Nanobody design against a Bosea DUF6894 family protein

The target is a DUF6894 family protein from an unclassified Bosea, with the sequence: MARFFIDSSDGETPFLDEEGLDLPDPEAARRAALAGLPDMAADRIPNGDRREFVVRVRDHDGRSLYCATMVLTGGWCTDGQDPAEHVFSPRPR

The starting nanobody, numbered sequentially rather than by an antibody scheme, is: EVQLVESGGGVVQPGGSLRLSCVASRIRYSLIIAAWYRQTPGNQRDWLATILFDDTTSYADSVKGRFTVSRDNAKNTVYLQMNSLRPEDTALYYCRDRLFNYWGQGTLVTVSS

Predicted structure:
């Protein structure tokens, strides 16, 4: 068991964990932090075309052990400009 | 915005049991890291138990063996089963989302003869 601190940000209101959690290992902390990203997105996602969701795991010395960022980037496509084409093209790269 | 709502508090006699519930106001909110705290007048909130989304649990020594935290992901609910209640367990009980720092308003538990 070690103590880990899990911070979060939805692009507006950051939360810095000052209490910490006793968890078996850093992978347990990483899994918990990552599992929270969908809930942040569900709260915010029709609100805007650009948003950054961040989770961060720190150890007891305040060192960052793991960071994850999920980014929404959206925009209307115009004639001849389709940023998603590389994803949905049937042709091999 | 998410609100947490506790329920299940009440008056019980020593040795009795209660089951507290905590639900999030938003549909499909997962309560990834849920914790229970309690507070008596004039004191800080004391941590009691934590449960993670994968059912990993931990308990304060003061309640270990008497209290059990659990979750029902189908109902999006976290529970605190309190057994062998004592007068010193009388407090306002809070549910907290430890990942995003949401608190409920609390549910009162009174243990008295």
């Amino acid at each position: 068991m070690a103590r880990f601190f899990i911070d979060s940000s939805d692009g507006e209101t950051p939360f810095l964990d000052e209490e910490g959690l006793d968890l078996p290992d850093p992978e347990a902390a990483r899994r918990a932090a990552l599992a929270g990203l969908p809930d942040m997105a569900a709260d915010r996602i029709p609100n805007g075309d650009r948003r950054e969701f961040v989770v961060r795991v720190r150890d007891h010395d305040g060192r960052s052990l793991y960071c994850a960022t999920m980014v929404l980037t959206g925009g209307w496509c115009t004639d001849g400009q389709d940023p998603a084409e590389h994803v949905f093209s049937p042709r091999p790269r | 915005e998410v609100q947490l709502v506790e329920s299940g508090g009440g008056v019980v006699q020593p040795g009795g049991s209660l089951r507290l519930s905590c639900v999030a106001s938003r549909i499909r909110y997962s309560l990834i890291i849920a914790a229970w705290y309690r507070q008596t007048p004039g004191n800080q909130r004391d941590w009691l138990a934590t449960i993670l989304f994968d059912d990993t649990t931990s308990y304060a020594d003061s309640v270990k063996g008497r209290f059990t935290v659990s979750r029902d992901n189908a109902k999006n609910t976290v529970y605190l089963q309190m057994n062998s209640l004592r007068p010193e367990d009388t407090a306002l009980y809070y549910c907290r989302d430890r990942l995003f720092n949401y608190w409920g308003q609390g549910t009162l538990v009174t243990v008295s003869s």

All structures and binding changes here are computed predictions, not laboratory measurements.

The first mutant combines R28E and L31A in the binder's CDR1, where both original residues only graze target D39. The predicted binding call for the pair is a loss. The mutant has no reliable pose, so its contacts cannot be read. An added negative charge near D39 could be unfavorable, but that cannot be separated from the loss of the leucine. The starting design remains the current lead.

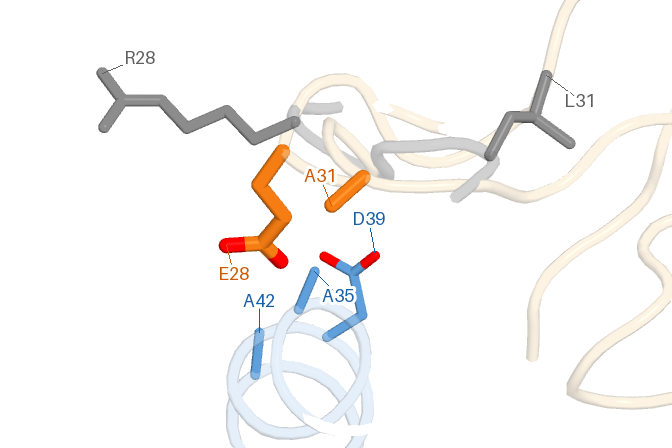
R28E and L31A are laid onto the earlier design's pose near target A35, D39 and A42, with old side chains gray, new ones orange and target residues blue. In every panel, a dashed line is a polar contact in that particular model; the description keeps to bonds found in a majority of the models.

Next come S30R in CDR1 and R96E and R98I in CDR3. Binder S30 hydrogen-bonds to target D39, and R96 forms a salt bridge with target E19. R98 pairs with target D17, lies against E19 and L21, and hydrogen-bonds to the G20 backbone. In silico, these substitutions should lower affinity. No dependable pose emerges. Stripping positive charge from beside the target's acidic loop is a plausible cause, though S30R may contribute.

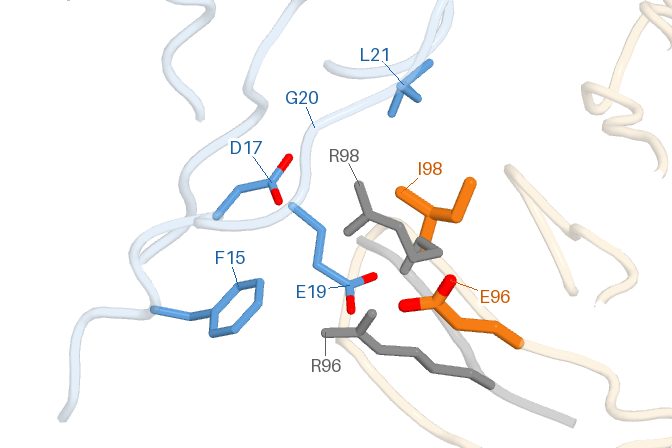
R96E and R98I are shown with target F15, D17, E19, G20 and L21.

S30N alters a binder serine that makes hydrogen bonds to target D39, including one through its backbone. The likely effect is that binding gets neither stronger nor weaker. Asparagine keeps those bonds and adds some packing against D39, so it appears to do much the same job. The current lead keeps serine.

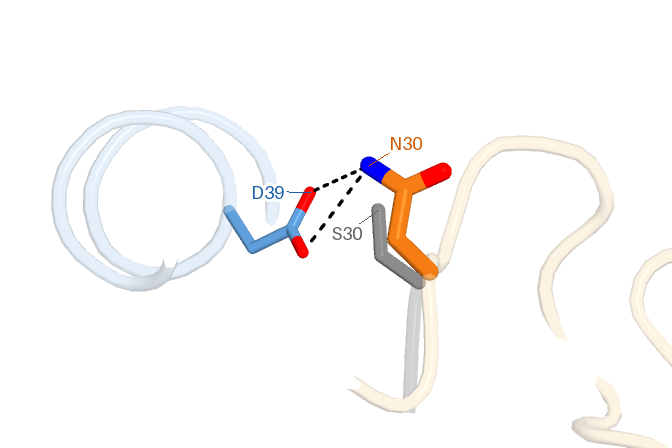
S30N is shown beside target D39.

T56I changes a CDR2 residue with no steady target contact. After this substitution, the binder is predicted to show a large gain in affinity over the current lead. The isoleucine rests against target P24. Replacing a hydroxyl with a longer hydrocarbon branch probably lets it cover the nonpolar proline ring, extending the interface at its edge. This mutant becomes the current lead.

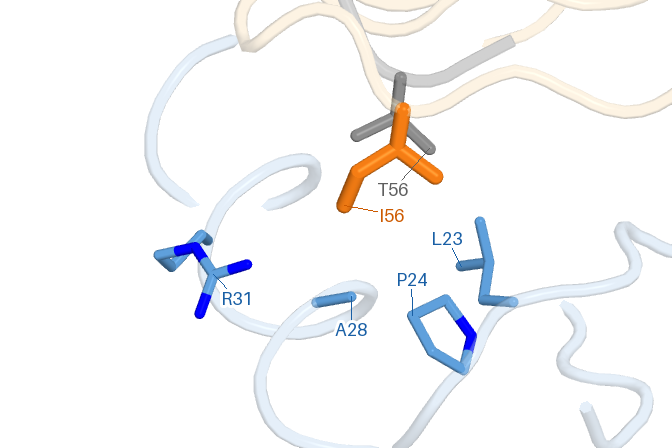
T56I is shown with target L23, P24, A28 and R31.

R98K replaces the CDR3 arginine that pairs with target D17, hydrogen-bonds to the G20 backbone and leans on L21. Incorporating it is not expected to alter affinity appreciably. Lysine keeps the G20 bond, forms its salt bridge with E19 instead, and gives up L21. Either positive side chain seems able to serve this acidic loop. The current lead is unchanged.

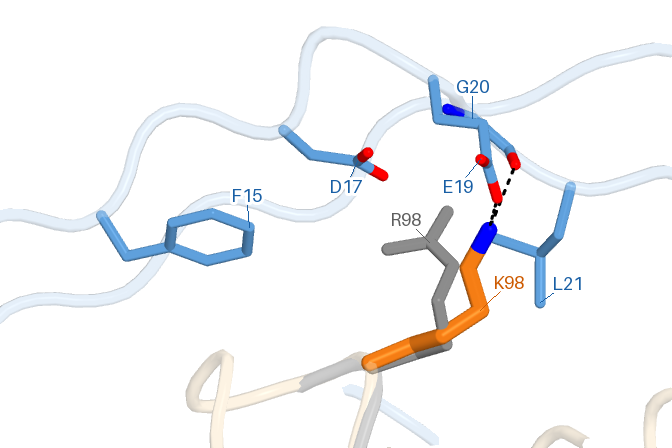
R98K is shown with target D17, E19, G20 and L21.

R28G and I32S arrive together in CDR1. Binder R28 brushes target D39, while binder I32 sits against A32 and A35 of a target helix. For predicted binding, the pair is beneficial. G28 remains marginal, while S32 keeps the A35 contact and hydrogen-bonds to the backbone of target A32. Elsewhere, binder I33 reaches target I6, R98 gains a salt bridge with target E19, and L99 shifts from target I6 to G36. A small polar residue may seat the loop better against the helix, although glycine's flexibility could also help. Both substitutions enter the current lead.

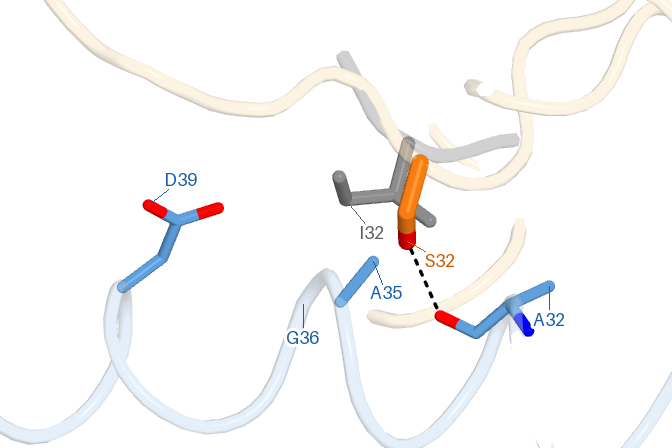
I32S is shown with target A32, A35, G36 and D39.

L31H replaces a CDR1 leucine that has only glancing contact with target D39. The computed binding call is a loss. Histidine makes no steady target contact, which explains little given how little leucine made. Leucine may instead support the shape of the loop, and it stays.

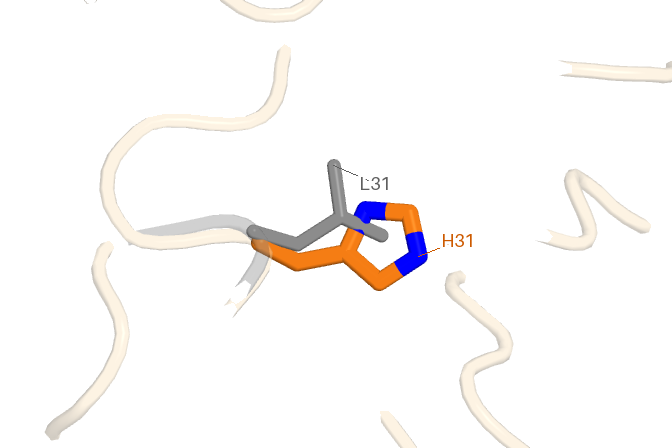
L31H is shown, with no target residue close enough to be drawn.

The next mutant combines G28R, Y29N and S32I, restoring the starting residues at 28 and 32. In the current lead, G28 skims target D39, Y29 lies against it, and S32 contacts target A35 and the A32 backbone. In silico, the combination should lower affinity. R28 reaches target A42, but N29 hardly meets D39, and I32 trades the hydrogen bond for packing. Binder I33 loses target I6, and R98 loses target E19. Undoing the earlier pair and removing the tyrosine ring could each contribute, and the mutant is dropped.

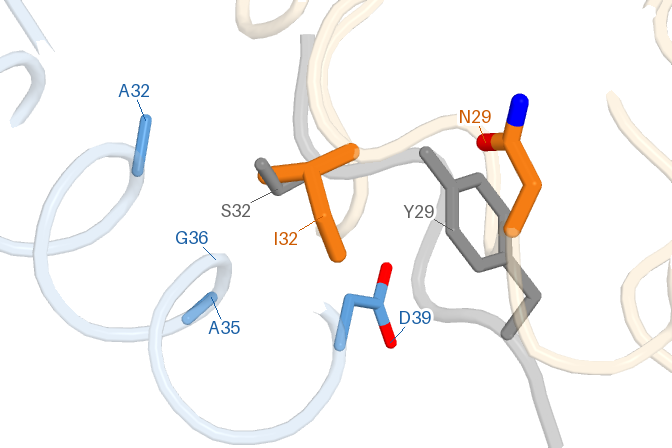
Y29N and S32I are shown with target A32, A35, G36 and D39.

I33F, L52V and F100Y change a hydrophobic residue in each CDR. Binder I33 contacts target I6, L21 and A32, L52 contacts target L23 and A32, and F100 nestles among target S8, G36, D39 and M40. The likely effect is that binding gets much weaker. The mutant cannot be placed on the target with confidence. These surfaces may demand a close fit that an added ring, a shorter branch or an extra hydroxyl upsets, but no single substitution can be blamed.

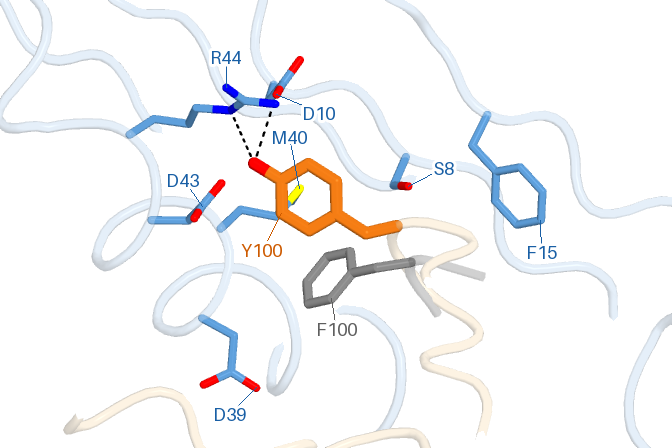
F100Y is shown near target S8, F15, D39, M40 and D43.

R98E reverses the charge of the CDR3 residue that now bridges target D17 and E19 and also contacts G20 and L21. After it, the binder is predicted to show a large loss in affinity relative to the current lead. Glutamate still touches L21, but it loses the salt bridges and the G20 hydrogen bond and puts a negative charge near E19. Binder Y37 also loses its packing against target E19. Set beside the tolerated lysine, this suggests that charge matters more here than exact shape.

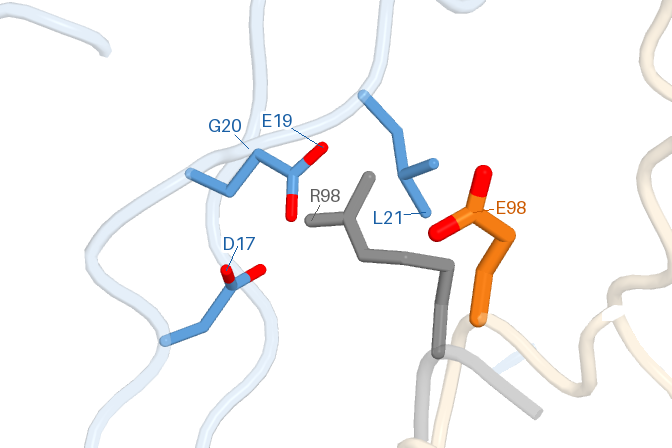
R98E is shown with target D17, E19, G20 and L21.

S32I is now paired with R98K. Binder S32 hydrogen-bonds to the target A32 backbone, and R98 engages target D17, E19, G20 and L21. Incorporating both is expected to reduce affinity. I32 keeps only packing contacts, K98 holds E19 and G20, and binder R26 and S30 each lose a bond to target D39. Since R98K alone was neutral on an earlier lead, suspicion falls on S32I, perhaps because its bulk displaces CDR1. Neither substitution is kept.

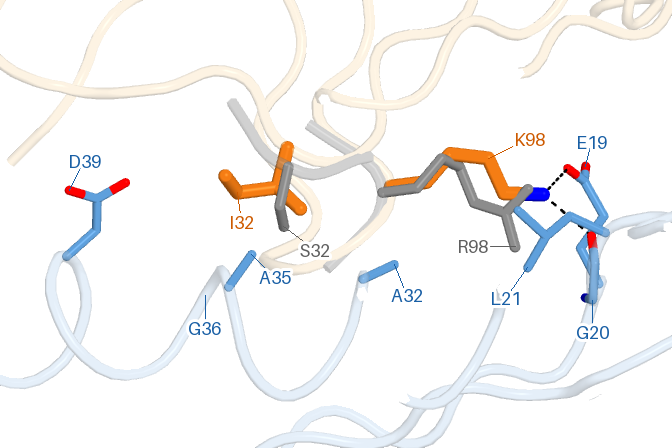
S32I and R98K are shown with target E19, G20, L21, A32, A35 and D39.

Another mutant combines S30T, R98K and Y102R. Binder S30 hydrogen-bonds to target D39, R98 holds the acidic loop, and Y102 in CDR3 just reaches target D43. For predicted binding, the set is beneficial. T30 keeps the D39 bonds and adds contact with target A35, K98 bridges D17 and E19, and R102 forms a salt bridge with D43. Binder L31 gains a backbone hydrogen bond to target D39, while R26 loses its salt bridge there and I33 loses target I6 and L21. Threonine's methyl group and the added positive charge are both plausible contributors, though neither is tested alone. All three substitutions join the current lead.

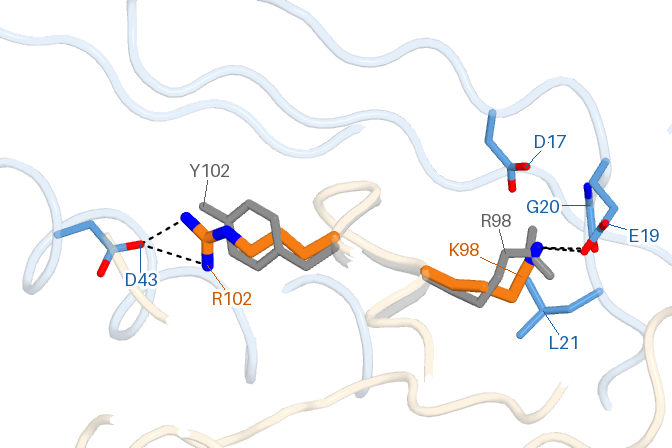
R98K and Y102R are shown with target D17, E19, G20, L21 and D43.

S58Y enlarges a CDR2 residue that sits at the fringe of target D22. The predicted binding call is a large loss. Tyrosine reaches target M1 and L23, but binder L52 loses its contacts with target L23 and A32. The rigid ring appears to gain peripheral contact at the cost of more valuable packing, so serine stays.

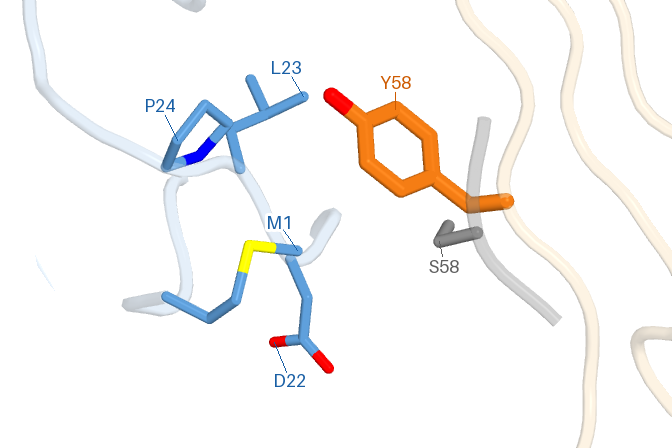
S58Y is shown with target M1, D22, L23 and P24.

L99I changes a CDR3 leucine that rests on target I6 and G36 and hydrogen-bonds through its backbone to target S8. In silico, it should lower affinity. Isoleucine keeps G36 and the hydrogen bond but loses I6. Neighboring K98 loses its salt bridge to target D17, F100 loses target S8 and G36, and binder D97 comes close to the like-charged target D39. Branching nearer the backbone probably shifts this closely fitted loop.

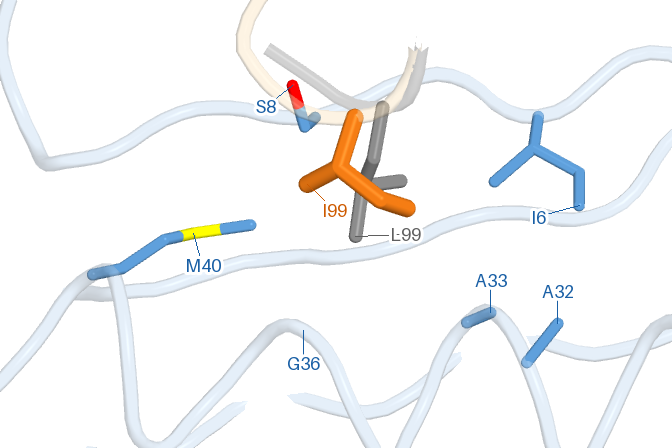
L99I is shown with target I6, S8, A32, A33, G36 and M40.

S58R returns to the CDR2 serine that lightly touches target D22. The likely effect is that binding gets neither stronger nor weaker. Arginine lies along target M1 and D22 without forming a salt bridge, and binder T50 meets target L21. Unlike tyrosine, it leaves the L52 contacts intact, perhaps because a flexible chain can bend out of the way. The current lead keeps S58.

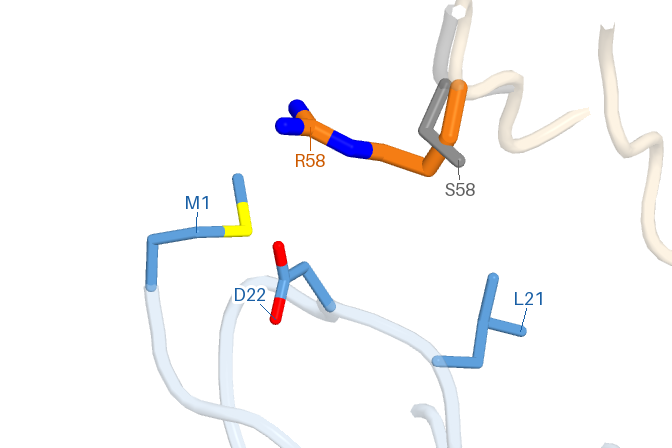
S58R is shown with target M1, L21 and D22.

F53L and S58E both fall in CDR2. Binder F53 covers target R31, A32 and A35, while S58 grazes target D22. After these substitutions, the binder is predicted to show a loss in affinity relative to the current lead. L53 retains only a faint contact with A35. E58 forms a salt bridge with target R3 but sits close to the negative D22, and binder K98 loses target D17. Reduced coverage of the helix and charge repulsion are both possible causes.

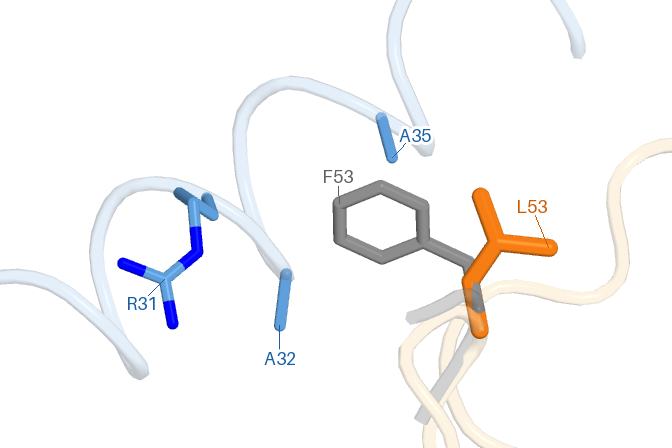
F53L is shown with target R31, A32 and A35.

R96D replaces the CDR3 arginine that forms a salt bridge with target E19. Incorporating it is expected to reduce affinity. Aspartate finds no stable partner on the target, and binder K98 loses its bridge to target D17. A short acidic residue probably both forfeits the direct pairing and weakens the positive patch facing the loop. Arginine is retained.

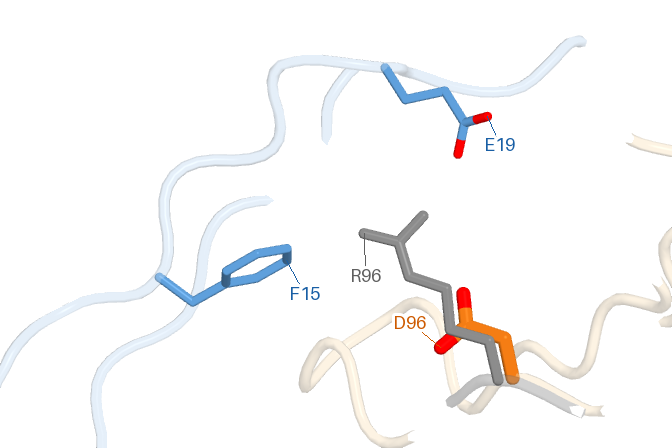
R96D is shown with target F15 and E19.

S32G is combined with F100H. Binder S32 contacts target A35 and the A32 backbone, and F100 fills the space among target S8, G36, D39 and M40. For predicted binding, the pair is very harmful. G32 loses the hydrogen bond and scarcely meets the helix. H100 keeps G36, D39 and M40 and hydrogen-bonds to the G36 backbone, but loses S8. The missing hydroxyl and the smaller, more polar ring could each be costly, and both are left out.

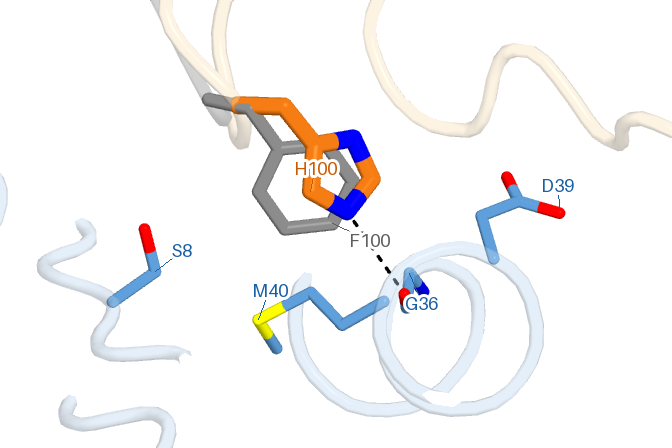
F100H is shown with target S8, G36, D39 and M40.

T50V in CDR2 is paired with R102K in CDR3. Binder T50 makes slight contact with target L21, and R102 forms a salt bridge with target D43. The computed binding call is no appreciable change. V50 settles against L21, while K102 loses the bridge and only brushes D43. The effects may cancel, or both may be small, and the current lead stands.

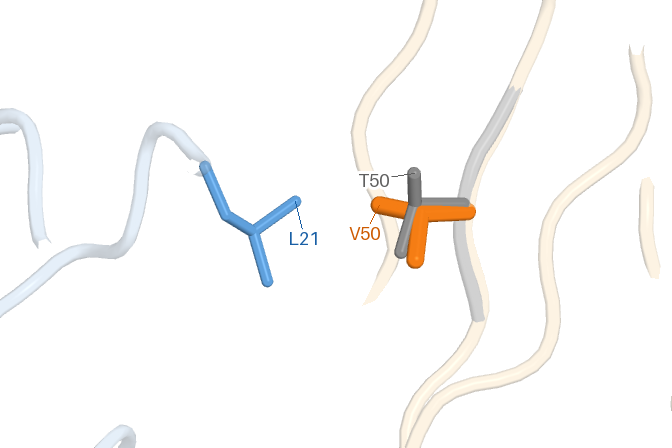
T50V is shown beside target L21.

The best design overall carries R28G, S30T, I32S, T56I, R98K and Y102R. It has a confidently modelled interface and is predicted to bind far better than the starting nanobody. Its sequence is: EVQLVESGGGVVQPGGSLRLSCVASRIGYTLSIAAWYRQTPGNQRDWLATILFDDITSYADSVKGRFTVSRDNAKNTVYLQMNSLRPEDTALYYCRDKLFNRWGQGTLVTVSS

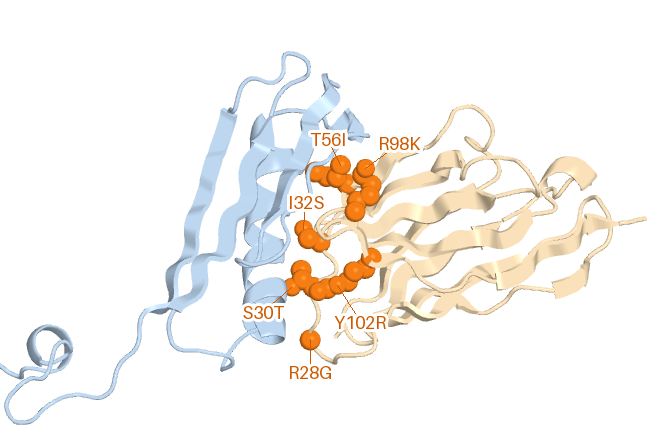
The whole final complex is shown with the target pale blue, the binder pale orange and the side chains that differ from the start as orange spheres.

The predictions favor a binder that meets the target's acidic loop with positive charge. That means arginine at binder position 96 and lysine or arginine at 98, facing target D17 and E19, with an acidic residue at either position best avoided. Binder R26 and R102 pair with target D43, and binder D54 with target R31, although the individual worth of these bridges is not established.

Along the target helix from A32 to D39, the predictions favor small polar CDR1 side chains, with threonine or serine at 30 and serine at 32. Asparagine is also tolerated at 30. The evidence for S32, and for the accompanying G28, comes only from combined substitutions. Leucine is preferred to histidine at 31 despite its slight side-chain contact.

The predictions also favor closely fitted hydrophobic residues. The clearest cases are isoleucine at binder 56 against target P24, and leucine rather than isoleucine at 99 against target I6 and G36. Binder Y29, I33, L52, F53 and F100 are worth keeping, with the caveat that each was changed only alongside other residues. Position 58 accepts serine or arginine but not tyrosine, a sign that new contact at the rim should be avoided when it displaces packing already in place.